# Mutating a helical minibinder against a RelE/ParE family toxin

The starting design is a 93-residue helical minibinder that rests its second and fourth helices against a type II toxin-antitoxin system RelE/ParE family toxin from Periweissella.

Target sequence: MKRKRKFIMYIDSQRHNYFAEYYQQLPKRDRKKMLALMIQIQEINLLIAQRQLWVRRVARDFYELRCYVDRGIMHCAYFFVVNDYYIITNAYLKIDKEQAYQEQLIAEKRKAEWSLTNAN

Starting binder: SEEKALDIVIKKLAEVRKSNDEDSREEYAFLLQDLYAVLLDIAVNKDTEEARAALRKIREALPDFSDRFFENLESLVGAAPENRDEIREALDS

Predicted starting complex, target first:
């Protein structure tokens, strides 16, 4: 039986959904593009997505979606859980490399927090 | 309108295809995401048959694009009906 991986949003212990808050503040056109991108990434081969500049590997098991909008490129960080799903940690409009670095630190912190909550 | 948006994106994709430089690669990525957003909007807010008609229009306008390009578009149209209400809520909320 084949299972497709799905995006799931990280929710912290205080039930704060960071991606949903960011997503809801976007113009409708940008929401459409982000959603279409997420659906397509669940369907296509990762190598194809990387060649199309839609996904980039940023660390060992971290990837970023690259959603192209008029004002720039929105980045959406996610990591994978083996044989299960992709977990979105944060999203932002990229301004510069320092901001992107700080966002990746946040993403790694949220992955660590997720791991503690979901450890058996 | 969705029809006008579709026509514009198709025309721009045909133009960008003819260029091979680095700026064209990012413009292609941008335009392809626009195309997917328009096609998703049609599939969710109108119906699957209108989305299929849009696919035929794309095939007729861009006949030299790869089989993989068209397979990816068909995959998007096929995925939309299964989650239509959830997709609409995500777009409208």
């Amino acid at each position: 039986m084949k299972r497709k991986r799905k995006f799931i949003m990280y929710i912290d212990s205080q039930r704060h959904n960071y991606f949903a808050e960011y997503y809801q503040q976007l113009p409708k056109r940008d929401r459409k593009k982000m959603l279409a991108l997420m659906i397509q990434i669940q369907e296509i081969n990762l190598l194809i997505a990387q060649r199309q500049l839609w996904v980039r590997r940023v660390a060992r098991d971290f990837y970023e979606l690259r959603c192209y909008v008029d004002r720039g490129i929105m980045h959406c960080a996610y990591f994978f859980v083996v044989n299960d799903y992709y977990i979105i940690t944060n999203a932002y409009l990229k301004i510069d490399k320092e901001q992107a670095y700080q966002e990746q630190l946040i993403a790694e912190k949220r992955k660590a927090e997720w791991s503690l909550t979901n450890a058996n | 309108s969705e029809e006008k948006a579709l026509d514009i994106v198709i025309k721009k994709l045909a133009e960008v295809r003819k260029s091979n430089d680095e700026d064209s690669r990012e413009e292609y990525a941008f335009l392809l995401q626009d195309l997917y957003a328009v096609l998703l909007d049609i599939a969710v807010n109108k119906d699957t048959e209108e989305a299929r008609a849009a696919l035929r229009k794309i095939r007729e306008a861009l006949p030299d694009f790869s089989d993989r390009f068209f397979e990816n578009l068909e995959s998007l149209v096929g995925a939309a009906p299964e989650n239509r209400d959830e997709i609409r809520e995500a777009l409208d909320s």

Binder helix 2 runs from the target's Trp54 and Tyr68 to a target helix carrying Lys32, Lys33, Leu35 and Ile39. Binder helix 4 lies along that same helix, reaching the target's Glu43 and Ile48. Every structure and every effect on binding described here is a computed prediction, with nothing measured.

Each step mutates the binder and is compared with the current lead, the best-ranked design up to that point.

## Both helices along the target surface

Step 1 is Ala29→Glu/Leu40→Tyr/Ala90→Leu. On helix 2, Ala29 sits against the target's Tyr68 and makes a backbone hydrogen bond to Trp54, while Leu40 contacts the target's Leu35, Ala36 and Ile39. On helix 4, the backbone of Ala90 bonds to the target's Tyr23. The combination ranks worse. Tyr40 keeps the leucine's partners, but Glu29 moves to the target's Gln52 and Leu90 to its Ile8 and Met9. The lost backbone bonds may matter, though no single mutation can be blamed.

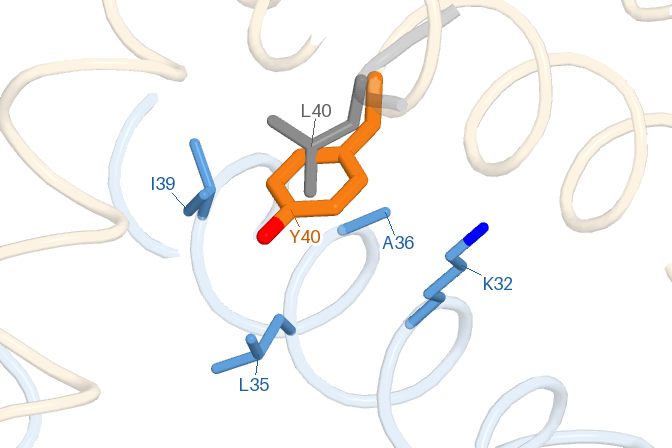
Leu40→Tyr beside the target's Lys32, Leu35, Ala36 and Ile39, with the old side chain in gray, the new one in orange and target residues in blue. Here and below, any dashes link polar atoms that lie close in one sampled model; the text counts only contacts that most of the models share.

Step 2, Ala37→Tyr/Ala79→Phe, enlarges two alanines. Ala37 lies against the target's Lys32 and Lys33, and Ala79 only grazes its Ile39 and Glu43. The modelled interaction gets weaker. Tyr37 extends to the target's Arg29 and Phe79 meets its Ile39, while binder Leu40 loses touch with target Leu35. Either ring could be nudging the helices out of place.

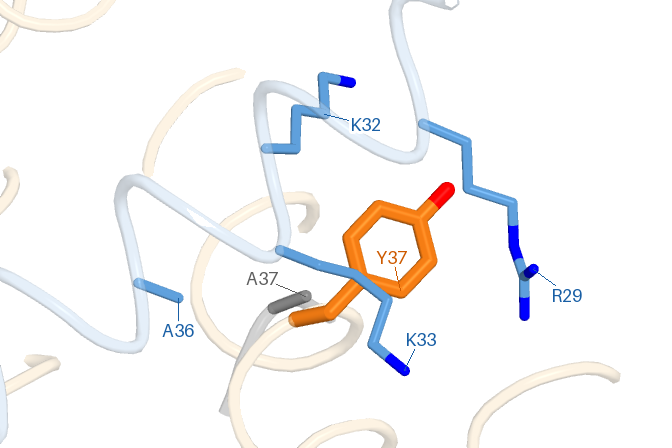
Ala37→Tyr with the target's Arg29, Lys32, Lys33 and Ala36.

Step 3 brings Gln33→Glu/Leu91→Met. Gln33, midway along helix 2, nestles against the target's Leu37 and Trp54 and hydrogen-bonds to the backbone of its Arg66 and Tyr68. Leu91, at the end of helix 4, touches the target's Lys32 and Leu35 and bonds through its backbone to Arg31. This pair is a far poorer predicted binder. Glu33 gains a salt bridge to target Lys33 but drops the Arg66 bond, and Met91 leaves target Leu35. An amide both donates and accepts hydrogen bonds, whereas a carboxylate only accepts, which may explain part of the loss.

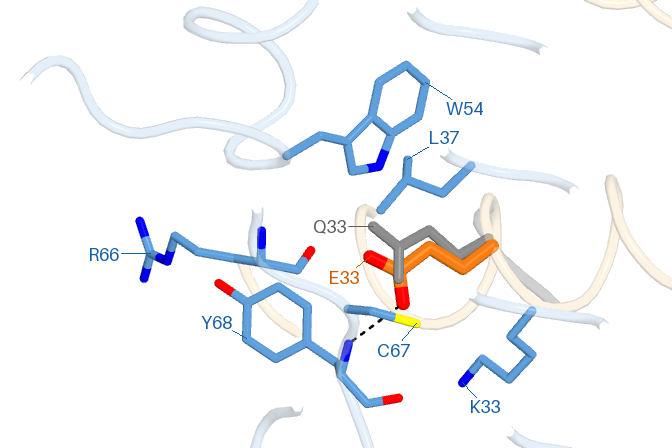
Gln33→Glu among the target's Lys33, Leu37, Trp54, Arg66, Cys67 and Tyr68.

In step 4, Ser75→Ala removes a helix 4 hydroxyl that hydrogen-bonds to the target's Glu43. The calculation disfavors it. Ala75 has no lasting contact with the target, and the backbone bonds from binder Ala90 and Leu91 also go, so the cost may come from a broader shift of the helix.

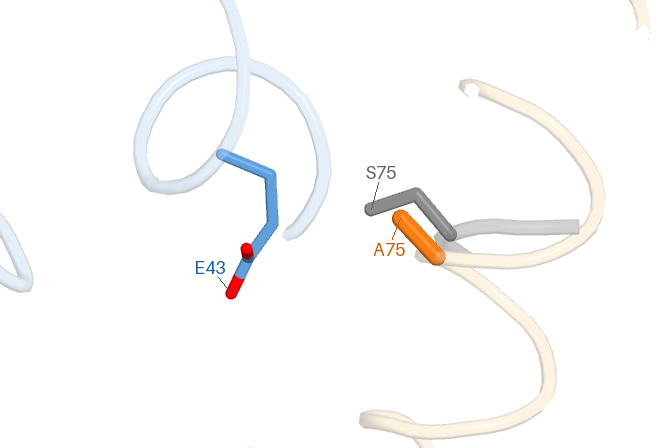
Ser75→Ala next to the target's Glu43.

## Helix 2 and its surroundings

Step 5 is Leu32→Lys, where the leucine leans on the target's Trp54. The ranking is about the same. Binder Lys32 still lies against the ring and adds a hydrogen bond to the target's Gln52. Its long carbon chain can probably stand in for leucine while the amine reaches a polar partner.

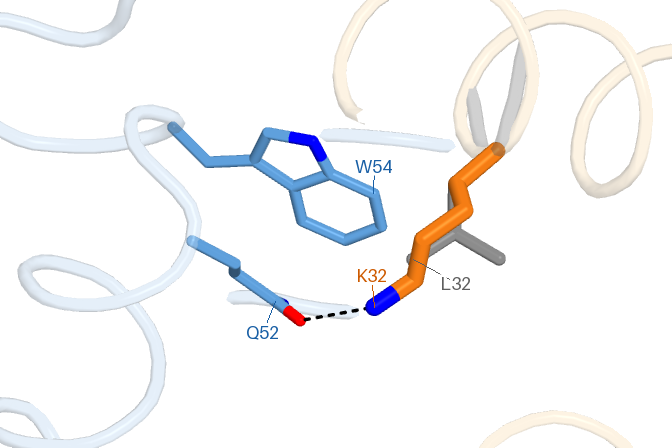
Leu32→Lys with the target's Gln52 and Trp54.

Step 6 makes Gln33→Asp on its own, replacing the amide that bonds to the target backbone at Arg66 and Tyr68. The design ranks far worse. No reliable bound arrangement emerges, so there are no new contacts to describe. Aspartate is shorter, charged and unable to donate a side-chain hydrogen bond, and any of these could make it a poor substitute.

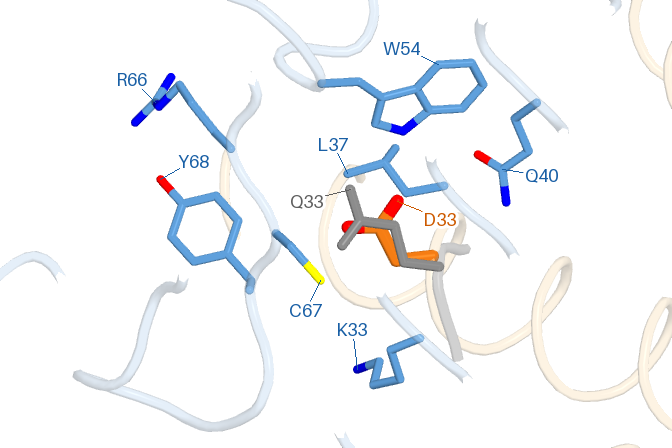
Gln33→Asp with the surrounding target residues, including Leu37, Trp54, Arg66 and Tyr68.

Step 7, Leu40→Phe, puts a ring where leucine meets the target's Leu35, Ala36 and Ile39. Predicted binding is essentially unchanged. Phe40 keeps all three partners, so this greasy patch seems to accept either shape. Binder Ser75 loses its bond to target Glu43 while binder Asn83 gains one, suggesting that the serine's bond is replaceable.

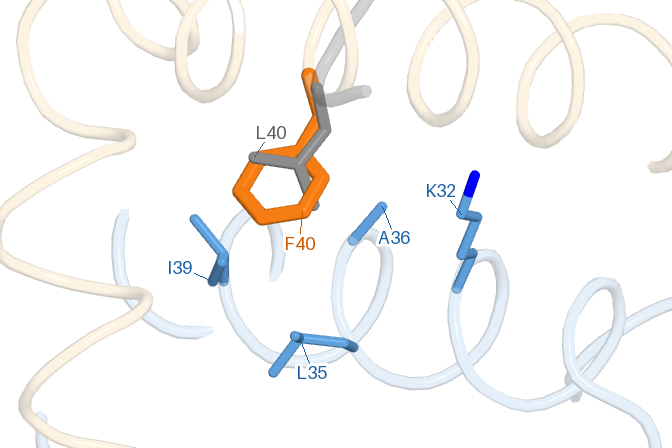
Leu40→Phe beside the target's Lys32, Leu35, Ala36 and Ile39.

Step 8 combines Asp34→Asn/Ile87→Glu. Asp34 forms salt bridges with the target's Arg29 and Lys33, and Ile87, on helix 4, covers its Leu35 and Ile39. The modelled interaction gets much weaker. Asn34 retains just a hydrogen bond to target Lys33, and Glu87 touches only target Leu35. Removing an acid from a basic patch and placing one on a hydrophobic patch are both plausible causes.

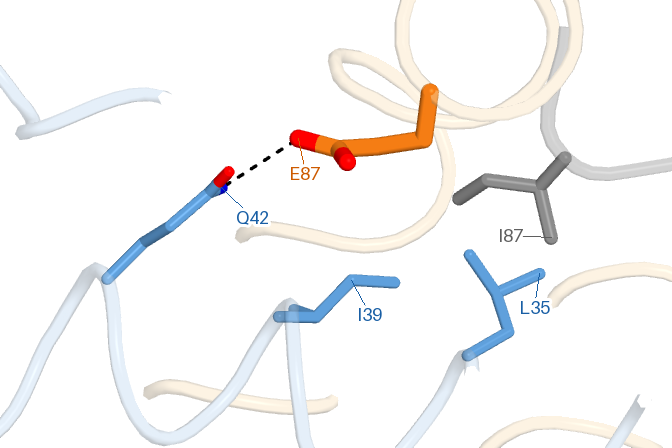
Ile87→Glu near the target's Leu35, Ile39 and Gln42, with the old binder overlaid on the new pose.

Step 9, Ala29→Gly, deletes the methyl group that rests on the target's Tyr68. The calculation strongly disfavors the change. Gly29 keeps the backbone bond to target Trp54, but the Tyr68 contact disappears and binder Arg25 slips off target Leu53. The methyl probably fills a small space, and glycine may also loosen the helix.

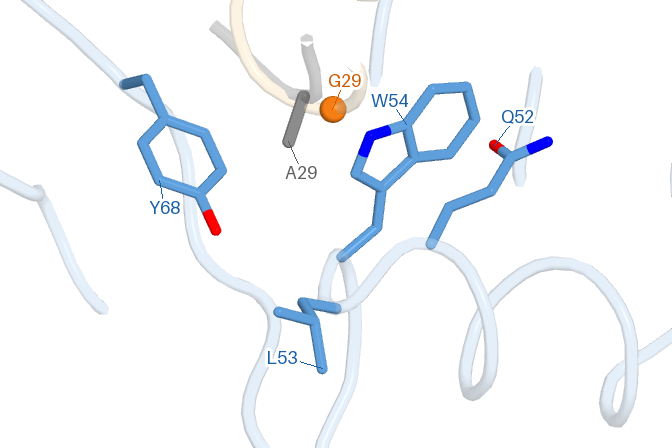
Ala29→Gly with the target's Gln52, Leu53, Trp54 and Tyr68.

Step 10 is Tyr36→Phe/Asp41→Glu. Tyr36 lies against the target's Gln40 and Trp54, and Asp41 pairs with its Lys32. The result ranks about level with the current lead. Both replacements keep those partners, which suggests that the ring and the negative charge matter more than the hydroxyl or the exact chain length.

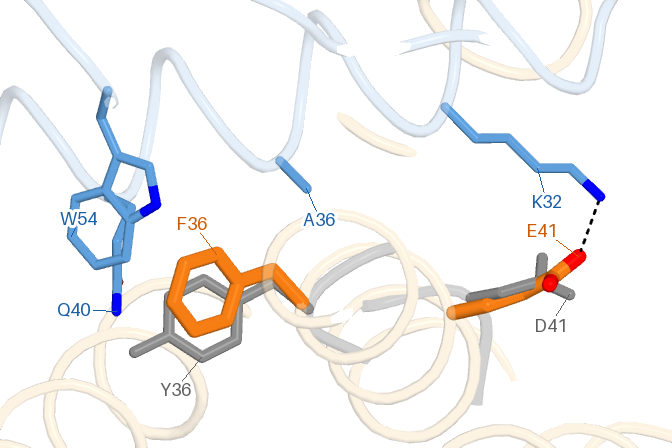
Tyr36→Phe/Asp41→Glu with the target's Lys32, Ala36, Gln40 and Trp54.

## The ends of helix 4 and the Lys33–Tyr68 site

Step 11 makes Arg68→Glu/Ser93→Ala. Binder Arg68 touches the target's Ile48, and the terminal Ser93 hydrogen-bonds to its Gln24. The calculation shows no real preference. Glu68 keeps the Ile48 contact and adds a salt bridge to target Arg51, while Ala93 merely brushes target Arg31. These peripheral contacts may count for little, or the gain and loss may cancel.

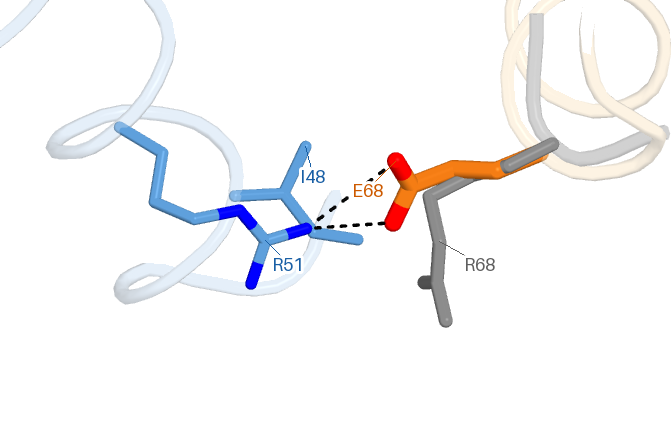
Arg68→Glu beside the target's Ile48 and Arg51.

Step 12 is Phe30→Asp. The phenylalanine spreads over the target's Tyr68, Val69 and Asp70, with a backbone bond to its Lys33. The mutant is a better predicted binder and becomes the current lead. Asp30 forms a salt bridge with target Lys33 and still touches Tyr68, and binder Gln33 now packs against both. A small acid seems to suit the nearby lysine better than a bulky ring does.

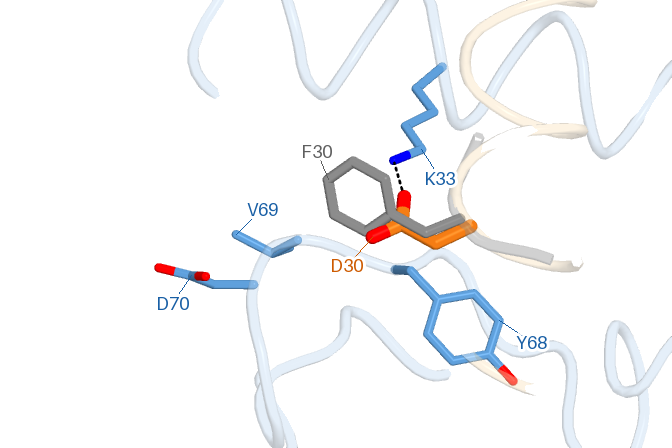
Phe30→Asp with the target's Lys33, Tyr68, Val69 and Asp70.

Step 13 adds Leu32→Val/Gln33→Phe/Ala79→His to the Asp30 design. Here Leu32 contacts target Trp54, Gln33 holds the target backbone at Arg66 and Tyr68, and Ala79 touches target Glu43. The triple mutant ranks far worse. Val32 stays on Trp54 and His79 bonds to Glu43, but Phe33 cannot make the backbone bonds, and binder Arg25 and Glu26 lose their polar links. The missing glutamine is the likeliest cause given step 6, although it is not isolated here.

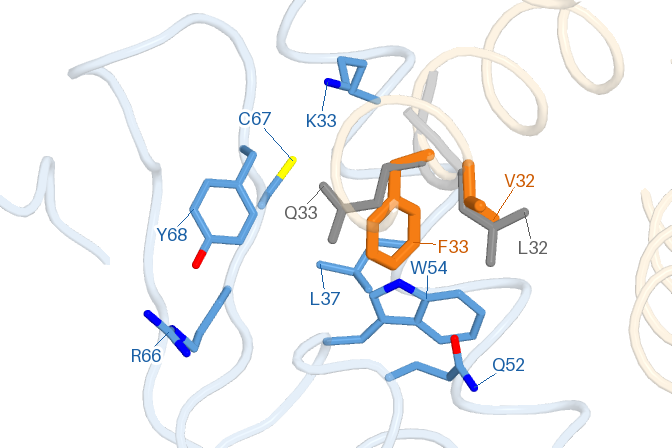
Gln33→Phe/Leu32→Val with target residues including Gln52, Trp54, Arg66 and Tyr68.

## The target helix and the Trp54 edge

Step 14 changes helix 4 with Leu76→His/Ala79→Thr/Leu91→Ile. Leu76 touches the target's Ile39 and Ala79 its Glu43, while Leu91, in the current lead, sits among the target's Met9, Phe19, Ala20 and Tyr23. The modelled interaction gets stronger, and all three are carried forward. His76 contacts target Ala36 and hydrogen-bonds to Gln40, and Thr79 hardly reaches Glu43. Ile91 lies against the target's Lys28, Lys32 and Leu35, with a backbone bond to Arg31. The histidine's bond or the repositioned helix end could be responsible.

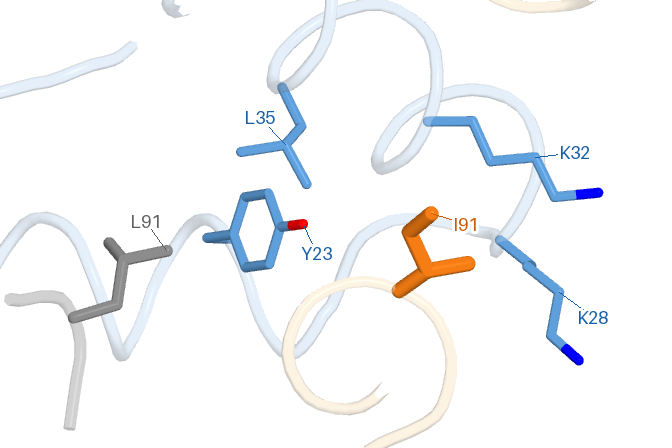
Leu91→Ile near the target's Tyr23, Lys28, Lys32 and Leu35, with the old binder overlaid on the new pose.

Step 15 is Ala37→Phe, at an alanine now resting on the target's Lys33. This is a much poorer predicted binder. The ring contacts the target's Arg29, Lys32 and Lys33, but binder Asp30 loses its salt bridge to that Lys33 and binder Gln33 loses its packing there. Together with the tyrosine in step 2, this suggests that a large side chain at 37 crowds the basic patch.

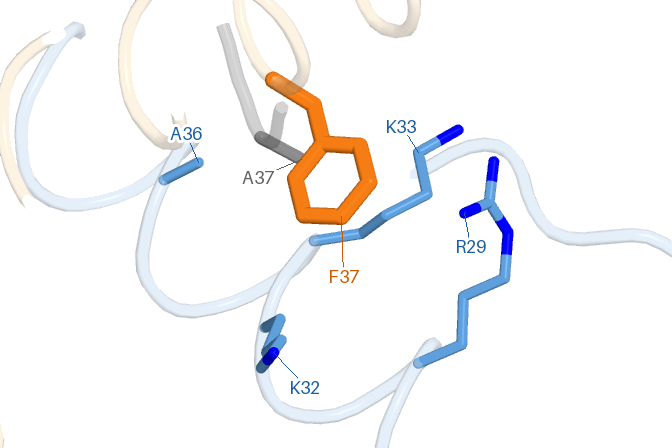
Ala37→Phe with the target's Arg29, Lys32, Lys33 and Ala36.

Step 16 pairs Leu32→Lys/Asp85→Gly. Leu32 now touches the target's Gln52 and Trp54, while Asp85, on helix 4, has no persistent target contact. The calculation favors the pair, making this the current lead. Binder Lys32 again bonds to Gln52 and lies on Trp54, and Gly85 stays clear of the target. Helix 4 picks up contacts, with Asn83, Ile87 and Arg88 meeting the target's Ile39, Met38 and Leu35, respectively. The lysine alone was neutral in step 5, so the gain may depend on the glycine or on the mutations adopted since; the contacts do not settle it.

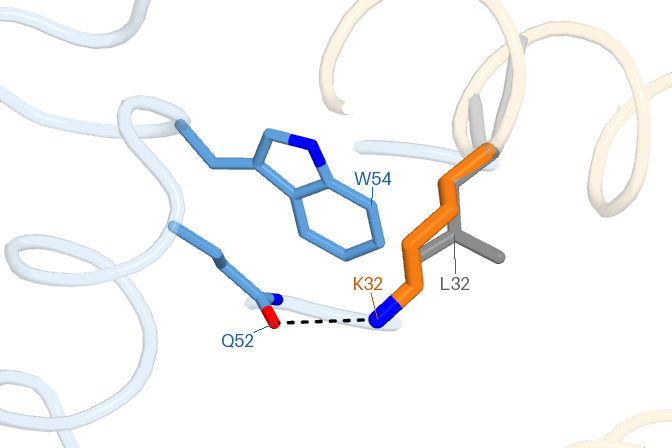
Leu32→Lys beside the target's Gln52 and Trp54.

Step 17 is Ile87→Leu/Ile91→Ala. Ile87 contacts the target's Leu35, Met38 and Gln42. Ile91 now tucks among the target's Phe19, Ala20, Tyr23 and Met38, with a backbone bond to Asn17. The design ranks far worse. Leu87 keeps Leu35 and Met38 and swaps Gln42 for Ile39, but Ala91 packs only on Tyr23, its backbone bonding to target Gln24. Helix 2 suffers too, as binder Tyr36 leaves target Trp54. Lost hydrophobic bulk at 91 is a reasonable explanation, though the change of shape at 87 may contribute.

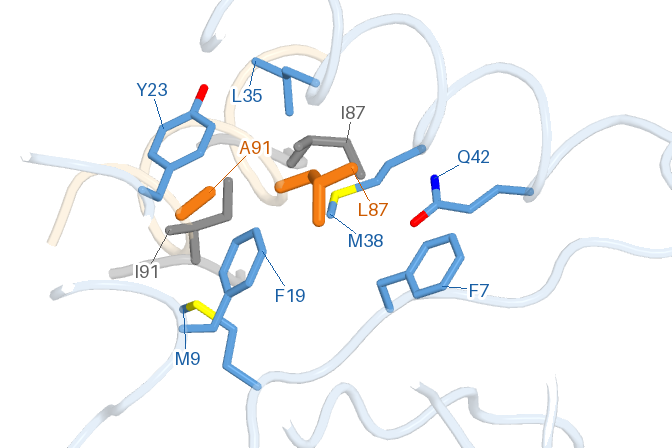
Ile87→Leu/Ile91→Ala with target residues including Phe19, Tyr23, Leu35, Met38 and Gln42.

Step 18, Arg25→Tyr, replaces an arginine early in helix 2 that bonds to the backbone of target Arg51 and lies against target Leu53. The ranking hardly moves, and the current lead keeps its arginine. Tyr25 only skims Leu53, so the arginine's contacts appear dispensable.

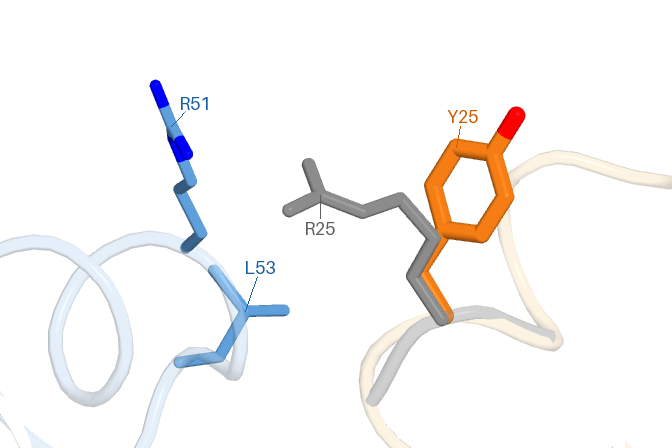
Arg25→Tyr with the target's Arg51 and Leu53.

## The whole interface

The best design comes from step 16 and carries Phe30→Asp/Leu32→Lys/Leu76→His/Ala79→Thr/Asp85→Gly/Leu91→Ile. It ranks far better than the start, and its interface is predicted with confidence.

Final binder: SEEKALDIVIKKLAEVRKSNDEDSREEYADLKQDLYAVLLDIAVNKDTEEARAALRKIREALPDFSDRFFENLESHVGTAPENRGEIREAIDS

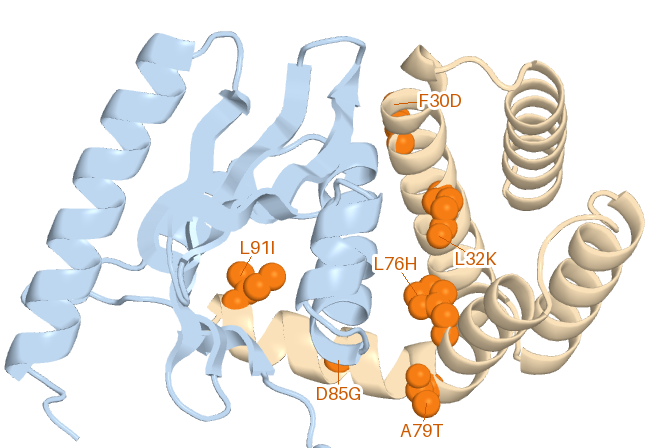
The final complex, with the target in pale blue, the binder in pale orange and the side chains that differ from the start as orange spheres.

On helix 2, the predictions favor glutamine at 33, bonding to the target backbone at Arg66 and Tyr68, and alanines at 29 and 37. They favor an acid at 30 facing the target's Lys33, and the best design keeps Asp34 and Asp41 against the same basic stretch. There is more freedom at 32 (leucine or lysine), 36 (tyrosine or phenylalanine) and 40 (leucine or phenylalanine), and the edge positions 25, 68 and 93 seem tolerant.

On helix 4, the predictions favor substantial hydrophobic side chains at 87 and 91, facing the target's Leu35, Met38, Phe19 and Tyr23, along with His76 reaching its Gln40. That evidence comes from combined mutations and is less certain.

The calculations argue against acids or an aromatic ring at 33, glycine at 29 and bulky rings at 37, and more tentatively against neutralizing 34, charging 87 or shrinking 91. For this target, a new contact appears worthwhile only if it leaves the arrangement around binder Gln33 intact.